The target is GlpP, the glycerol-3-phosphate responsive antiterminator from Halanaerobiales, although the sequence used here may cover only one domain. The site combines a hydrophobic patch around its N-terminal helix with neighboring loops that offer acidic side chains and exposed backbone.

Target sequence: MSYLAKILNQSPVIAAVKSISDIQKVPEKINVILILYTDIFYLEKMIDLAVAKDLLVLLHVDLFKGLSRDEYGIKYLAQKTGIDGIVSTKGYLIKAAKKHNLIAVQRLFILDSSAFEKALRIVNDAQPDFIEVLPGLVYPRIAKKLRRRINQPLIAGGMIEKTKDIDDILAAKAIAISTSNKKLWTYRNY

The starting design, a 65-residue minibinder: GPSDDDRDADGGLTRAERADEDERKRIAMEKAERPVRAIRRVYPGADNNPEIRALISQTLEKAAQ

Co-folded model of the target and the binder:
């Protein structure tokens, strides 16, 4: 079992961030961040701050600017930066991440029956370590069908607005949620 | 040439290639310390839990590869 899965079992909110300012606001009880987008000029500064706050770092690579979106770009991230893993919609980047010992999170948009079946083929081919399902608000509706077909830990992201949404998602056996809504970063801090 | 071009008798790694591999492993170990600290933080009593001790060991062993 991945160390990330064990951490998320106890700390199920991933703070999705897009700036240094966002990282500065991450509360102590958050252990994992997801950098939604950045570029080669700011990545090191964001990682340095995250490391200083003792955070684990996932990077959404599909919108990252300044590296090739191929195995060499992934190899650089793995060997020369402090990130723990990547999030991507691209199966070939998931495969590259696994090859280079990064945690590989497959992002999937499951908007209808066609998207659901395509998602299963992507997962079977790429064999990610984790799956992030969007929109997260809808995750409880499809959770049982999805969990019957896949075994990876599931993260729900997108359109999560209230603590009740988080409760419903976790009750539906997602391991974690991902949110940029700072009001939700204090979920279960009491 | 420079001593970093020396090869093992059987054509193994040069001195420079060995130094690069050693540095990569050192960086990987430093990176692994943060996940280990996070594991200990979220699982009080980690040293008394064989499953969590094994996870820590696996995390450090993987980083040493």
């Amino acid at each position: 079992m991945s160390y990330l899965a064990k951490i998320l079992n106890q700390s199920p909110v991933i703070a999705a961030v897009k700036s240094i300012s966002d990282i500065q606001k991450v509360p102590e009880k958050i252990n994992v961040i997801l950098i939604l987008y950045t570029d080669i000029f700011y990545l090191e500064k964001m990682i340095d701050l995250a490391v200083a706050k003792d955070l684990l770092v996932l990077l959404h690579v599909d919108l990252f600017k300044g590296l090739s979106r191929d195995e060499y770009g992934i190899k650089y991230l793995a060997q020369k930066t402090g990130i723990d893993g990547i999030v991507s919609t691209k199966g070939y980047l998931i495969k590259a991440a696994k090859k280079h010992n990064l945690i590989a999170v497959q992002r999937l948009f499951i908007l209808d029956s066609s998207a659901f079946e395509k998602a299963l083929r992507i997962v079977n081919d790429a064999q990610p370590d984790f799956i992030e399902v969007l929109p997260g608000l809808v995750y409880p509706r499809i959770a049982k069908k999805l969990r019957r077909r896949i075994n990876q830990p599931l993260i729900a992201g997108g359109m999560i607005e209230k603590t009740k949404d988080i409760d419903d998602i976790l009750a539906a056996k997602a391991i974690a949620i991902s949110t940029s809504n700072k009001k939700l970063w204090t979920y279960r801090n009491y | 040439g420079p001593s970093d071009d020396d090869r093992d008798a059987d054509g193994g790694l040069t001195r420079a290639e060995r130094a690069d591999e050693d540095e990569r492993k050192r960086i990987a170990m430093e990176k692994a310390e943060r996940p280990v600290r996070a594991i200990r933080r979220v699982y009080p009593g980690a040293d008394n839990n064989p499953e969590i001790r094994a996870l820590i060991s696996q995390t450090l062993e993987k980083a040493a590869q």

All structures and binding outcomes here are computed predictions, and none has been measured.

At the start, the binder's second helix supplies most of the interface. Its K31 and R34 hydrogen bond to target backbone, and R34 also forms a salt bridge with target D84. Binder R37 and R41 pair with target D54, while binder P35, A38, I39 and V42 cover the patch around target Y3 and I7. The following loop and third helix gather around target K6. Each step is made from the best design so far and compared with it.

The first swap is A38->V, at a second-helix alanine that rests against target I7. Predicted affinity rises, and V38 is carried forward. The valine still touches I7 and also reaches target N31 and L56, while binder I27 picks up target K80. The larger side chain probably fills space that alanine leaves empty.

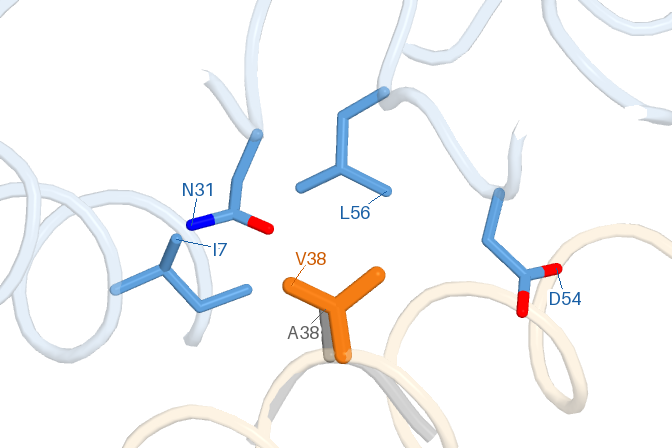
A38->V, with the old side chain in gray, the new one in orange, and target I7, N31, D54 and L56 in blue. Dashes in these pictures mark polar contacts in a single prediction; a bond that most other predictions lack is treated as absent in the text.

Next comes Y43->T in the binder's loop, where the tyrosine lies against target K6 and Q10 and hydrogen bonds to the K6 backbone. The swap is predicted to destabilize the complex, so Y43 stays. Threonine touches only K6, without the hydrogen bond. Binder I39 gains target Y3, but binder V38 loses target L56 and binder E51 loses its salt bridge to K6. Threonine seems too short to do the tyrosine's job.

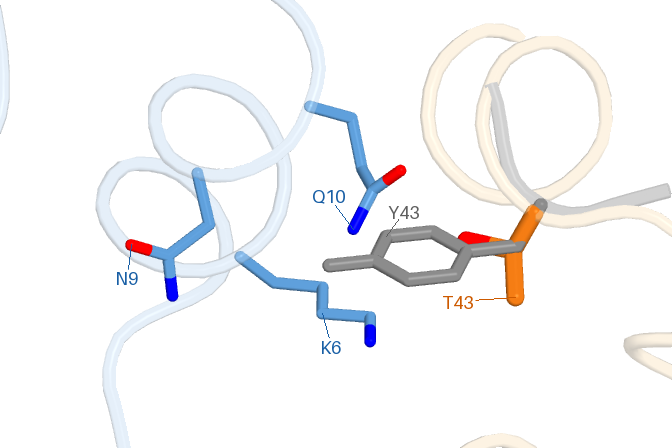
Y43->T beside target K6, N9 and Q10.

The same Y43->T is then combined with L55->Q, which replaces a third-helix leucine lying against target Y3 and K6. Predicted affinity falls, and neither swap is kept. T43 only grazes target Q10, and Q55 hydrogen bonds to K6 but leaves Y3. Binder V42 and T59 also lose target I7 and Y3, respectively. Since Y43->T is unfavorable alone, the glutamine's own effect is unclear.

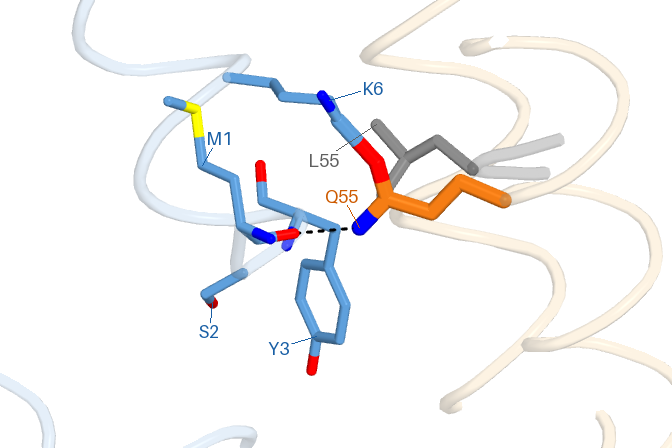
L55->Q with target M1, S2, Y3 and K6.

Another paired step makes I39->V and Y43->V, shortening the isoleucine that touches target I7 and removing the ring beside target K6 and Q10. Predicted affinity falls sharply, and the pair is dropped. The variant cannot be placed reliably on the target, so there are no new contacts to interpret. Lost packing and the missing tyrosine hydrogen bond are plausible causes, but the swaps cannot be separated.

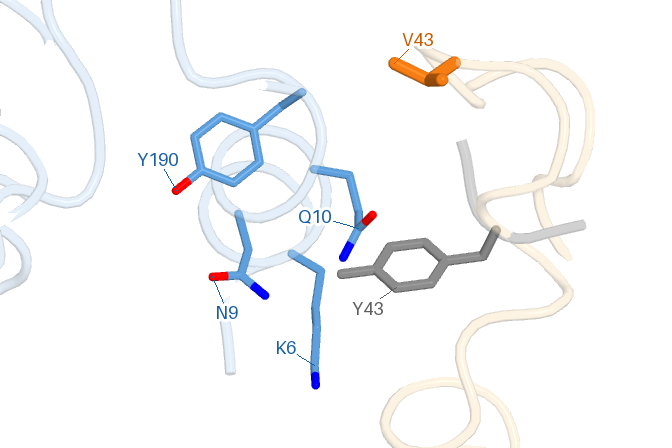
Y43->V laid onto the earlier design's pose, near target K6, N9, Q10 and Y190.

S57->A changes a third-helix serine that has no consistent contact with the target. Predicted affinity is about the same, and the serine stays. Alanine makes no lasting contact either, so its greater preference for helices apparently adds little here.

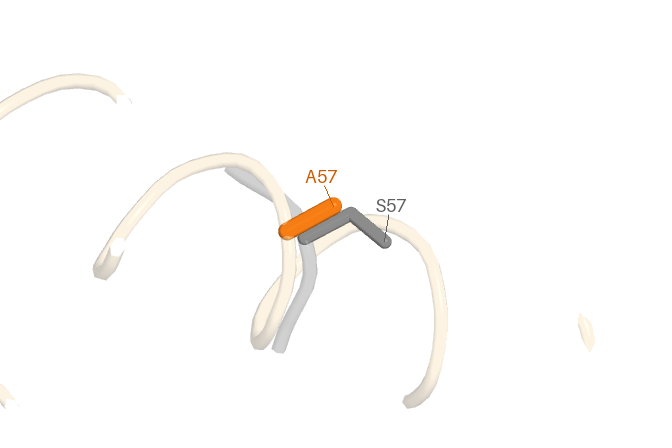
S57->A, with no target residue close enough to be drawn.

R41->K and I52->L come together. The arginine hydrogen bonds to target N31 and engages both the side chain and backbone of target D54, while I52, in the third helix, has no regular partner on the target. The pair is predicted to stabilize the complex, and both are kept. K41 retains N31 but trades D54 for target E28, making a salt bridge and a backbone hydrogen bond. L52 reaches target K6, while binder V38 loses target L56. The benefit could come from the new charge pairing, the added packing or both.

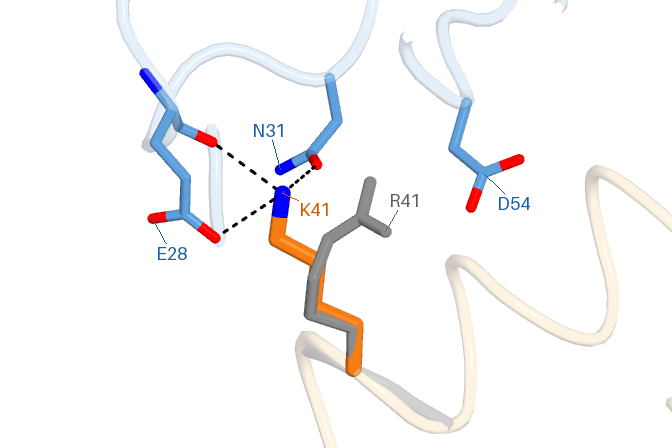
R41->K among target E28, N31 and D54.

K41->N then puts a shorter, neutral side chain in place of the lysine that meets target E28 and N31. This is predicted to destabilize the complex severely, and K41 remains. No trustworthy bound arrangement emerges for the variant. A reasonable inference is that the position needs reach and positive charge to engage the nearby acids, and asparagine has neither.

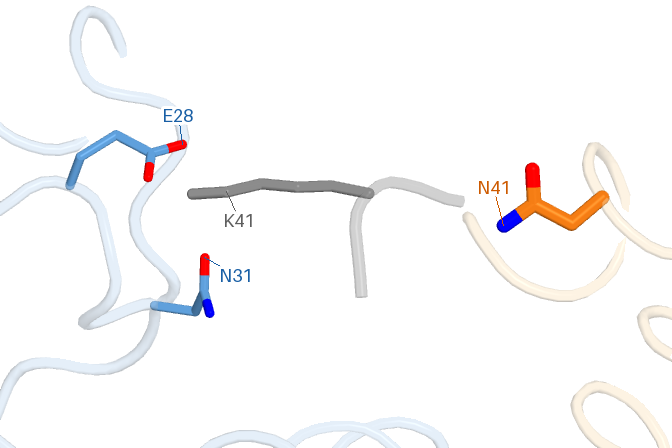
K41->N laid onto the earlier design's pose, beside target E28 and N31.

Within the second helix, P35->A replaces a proline that sits against target Y3 and L56. Predicted affinity rises, making this the best design so far. Alanine touches only Y3, but binder E23 gains a salt bridge to target K80 and binder K31 settles against target I83. Proline lacks the backbone NH that a helix uses for hydrogen bonding, so alanine may let the helix sit more favorably along the site.

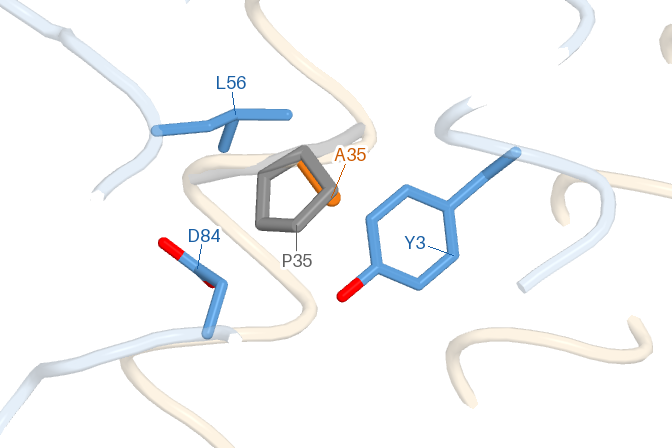
P35->A near target Y3, L56 and D84.

In the third helix, T59->I alters a threonine that touches target Y3. Predicted affinity holds level, and the swap is not adopted. Isoleucine meets the same ring and finds no other partner, which may be why its extra hydrophobicity goes unrewarded.

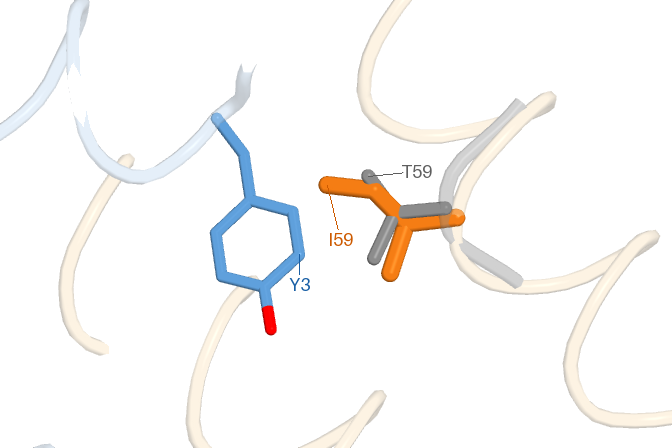
T59->I next to target Y3.

E23->D shortens the second-helix glutamate that pairs with target K80. The complex is predicted to be about as stable as before, so E23 is retained. Aspartate preserves the salt bridge, suggesting that either acid can reach. Binder K31 loses its hydrogen bond to target T81 and its packing against target I83, at no evident cost.

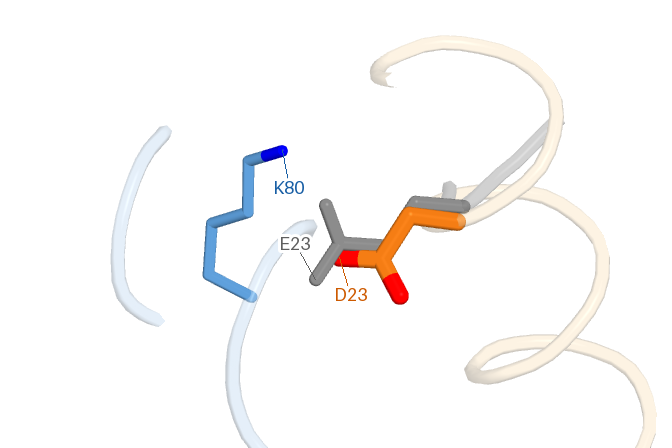
E23->D facing target K80.

Farther along that helix, R37->I replaces an arginine that forms a salt bridge with target D54. There is little change in predicted affinity, and the arginine stays. Isoleucine simply leans against D54. Either that packing compensates or the salt bridge is worth little, as is common for charge pairs exposed to water.

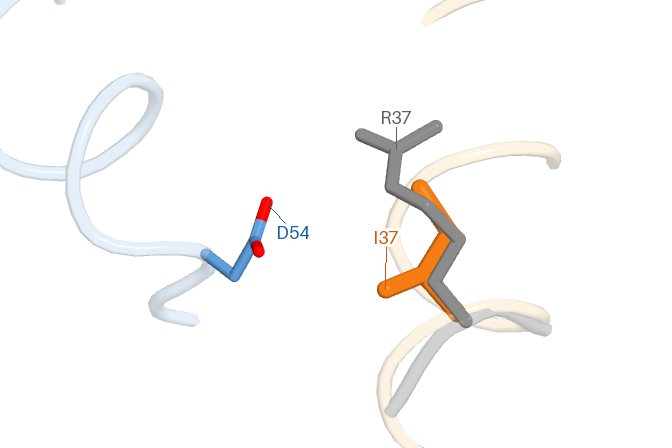
R37->I beside target D54.

K31->H changes the second-helix lysine that hydrogen bonds to the backbone of target A78, T81 and I83 and lies against G82 and I83. Predicted affinity falls, and the lysine is kept. Histidine hydrogen bonds to target Y3 and D84 instead, and binder E23 loses its salt bridge to target K80. Lysine's flexible chain and charged tip probably suit the backbone carbonyls at the end of the target helix better than a short, rigid ring does.

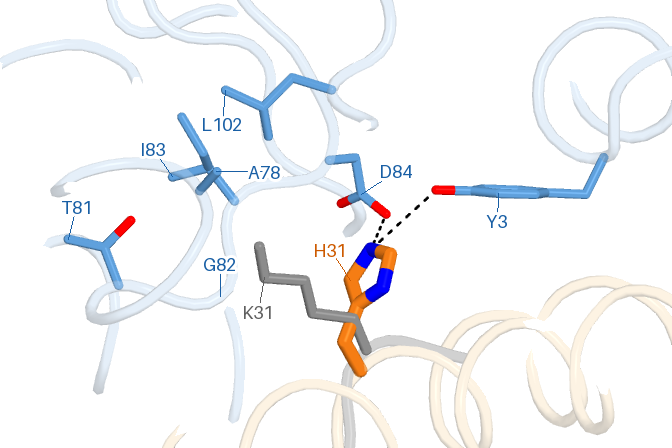
K31->H with target Y3, A78, T81, G82, I83 and D84.

L55->I moves the branch point of the third-helix side chain resting on target Y3 and K6. Predicted affinity is essentially unchanged, and L55 remains. Isoleucine keeps both partners, and binder E51 adds packing against K6. Either hydrophobic shape appears to fit.

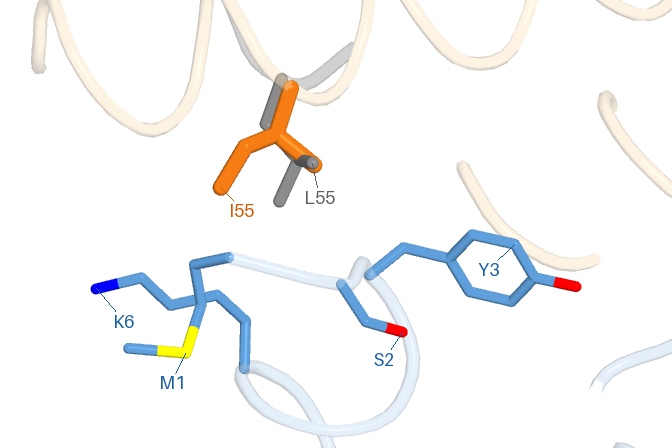
L55->I near target M1, S2, Y3 and K6.

The next step combines I39->L, at the isoleucine touching target I7, with K41->R, at the lysine engaging target E28 and N31. Together they leave predicted stability about where it was, and neither is carried forward. L39 touches target Y3 as well as I7, and R41 returns to target N31 and D54. Unless the swaps offset each other, both long, basic residues serve at 41. That hints that L52 contributes to the earlier paired gain, although no variant isolates it.

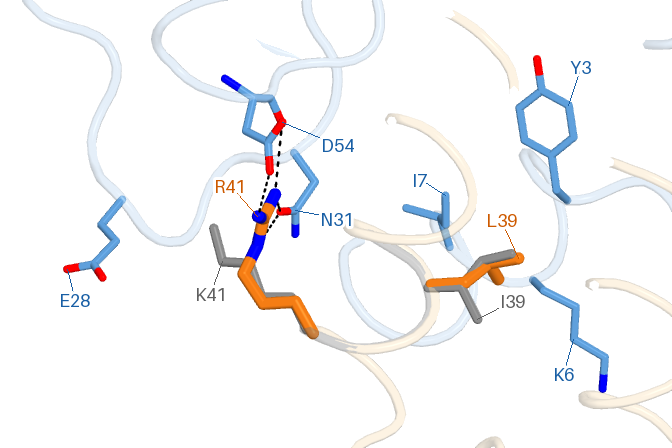
K41->R and I39->L with target Y3, K6, I7, E28, N31 and D54.

D20->P and I27->M both alter second-helix residues that meet target K80, the aspartate through a salt bridge and the isoleucine through packing. Predicted affinity hardly moves, and the pair is set aside. P20 has no persistent target contact, and M27 lies against target T81. This end of the interface seems forgiving, perhaps partly because proline is less disruptive early in a helix.

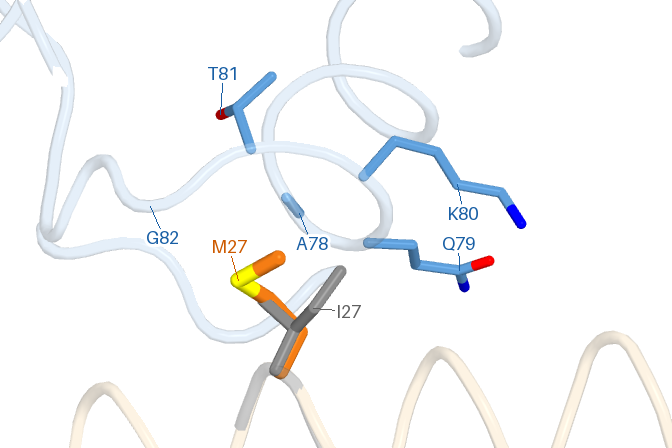
I27->M alongside target A78, Q79, K80, T81 and G82.

A35->F puts an aromatic ring where the binder's alanine touches target Y3. The swap is predicted to destabilize the complex, so A35 stays. Phenylalanine reaches target Y3 and I7, and binder R37 adds packing against target D54, so the contacts alone do not explain the loss. The ring may be too bulky for the helix to seat comfortably.

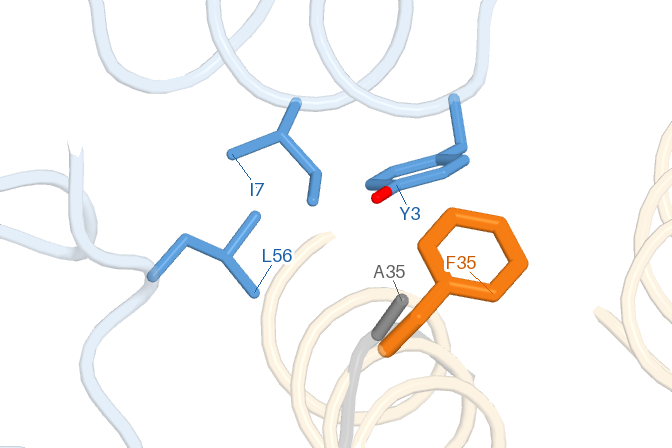
A35->F among target Y3, I7 and L56.

E23->V removes the binder charge that pairs with target K80 from this position. Predicted affinity stays about level, and the swap is not kept. Valine only brushes target Q79 and K80, and binder K31 again loses its hydrogen bond to target T81 and its packing against target I83. With glutamate, aspartate and valine faring alike, this salt bridge looks dispensable.

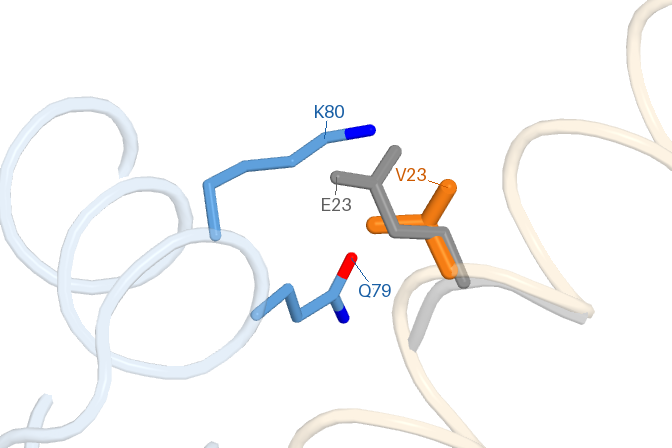
E23->V near target Q79 and K80.

The best design overall carries P35->A, A38->V, R41->K and I52->L. Its predicted affinity is far higher than that of the start, and its interface is modelled with confidence.

Final sequence: GPSDDDRDADGGLTRAERADEDERKRIAMEKAERAVRVIRKVYPGADNNPELRALISQTLEKAAQ

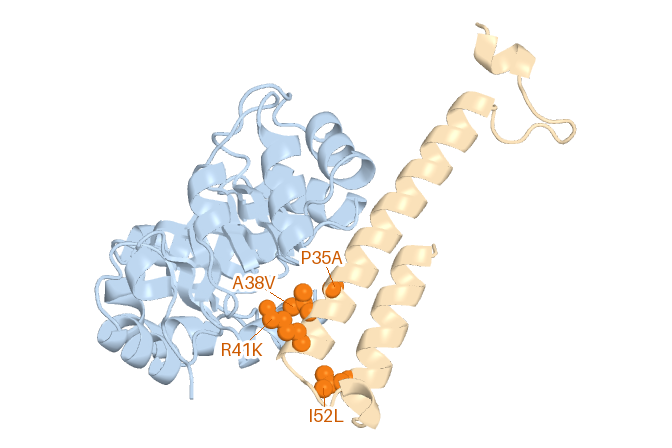
The whole final complex, with the target in pale blue, the binder in pale orange and the side chains that differ from the start as orange spheres.

For this target, the predictions favor a helix with closely fitted nonpolar side chains over target Y3 and I7. That means a small alanine at binder position 35, valine rather than alanine at 38, and aliphatic residues at 39 and 42. Around target K6, they favor the binder's tyrosine at 43, with its ring packing and backbone hydrogen bond, and leucine or isoleucine at 55. Binder L52 joins that group, though its separate value is unknown.

On the polar side, the predictions favor lysine at binder 31 for the target backbone around A78 to I83, and a long, positive side chain at 41 for target N31 and either E28 or D54. Binder R34 holds target D84 and nearby backbone in both the starting and final designs, but is never varied. Binder positions 20, 23, 27, 37, 57 and 59 tolerate the swaps tried, even some that remove salt bridges. The choices to avoid, by these predictions, are histidine at 31, proline or a bulky ring at 35, a short neutral residue at 41 and a small replacement for Y43.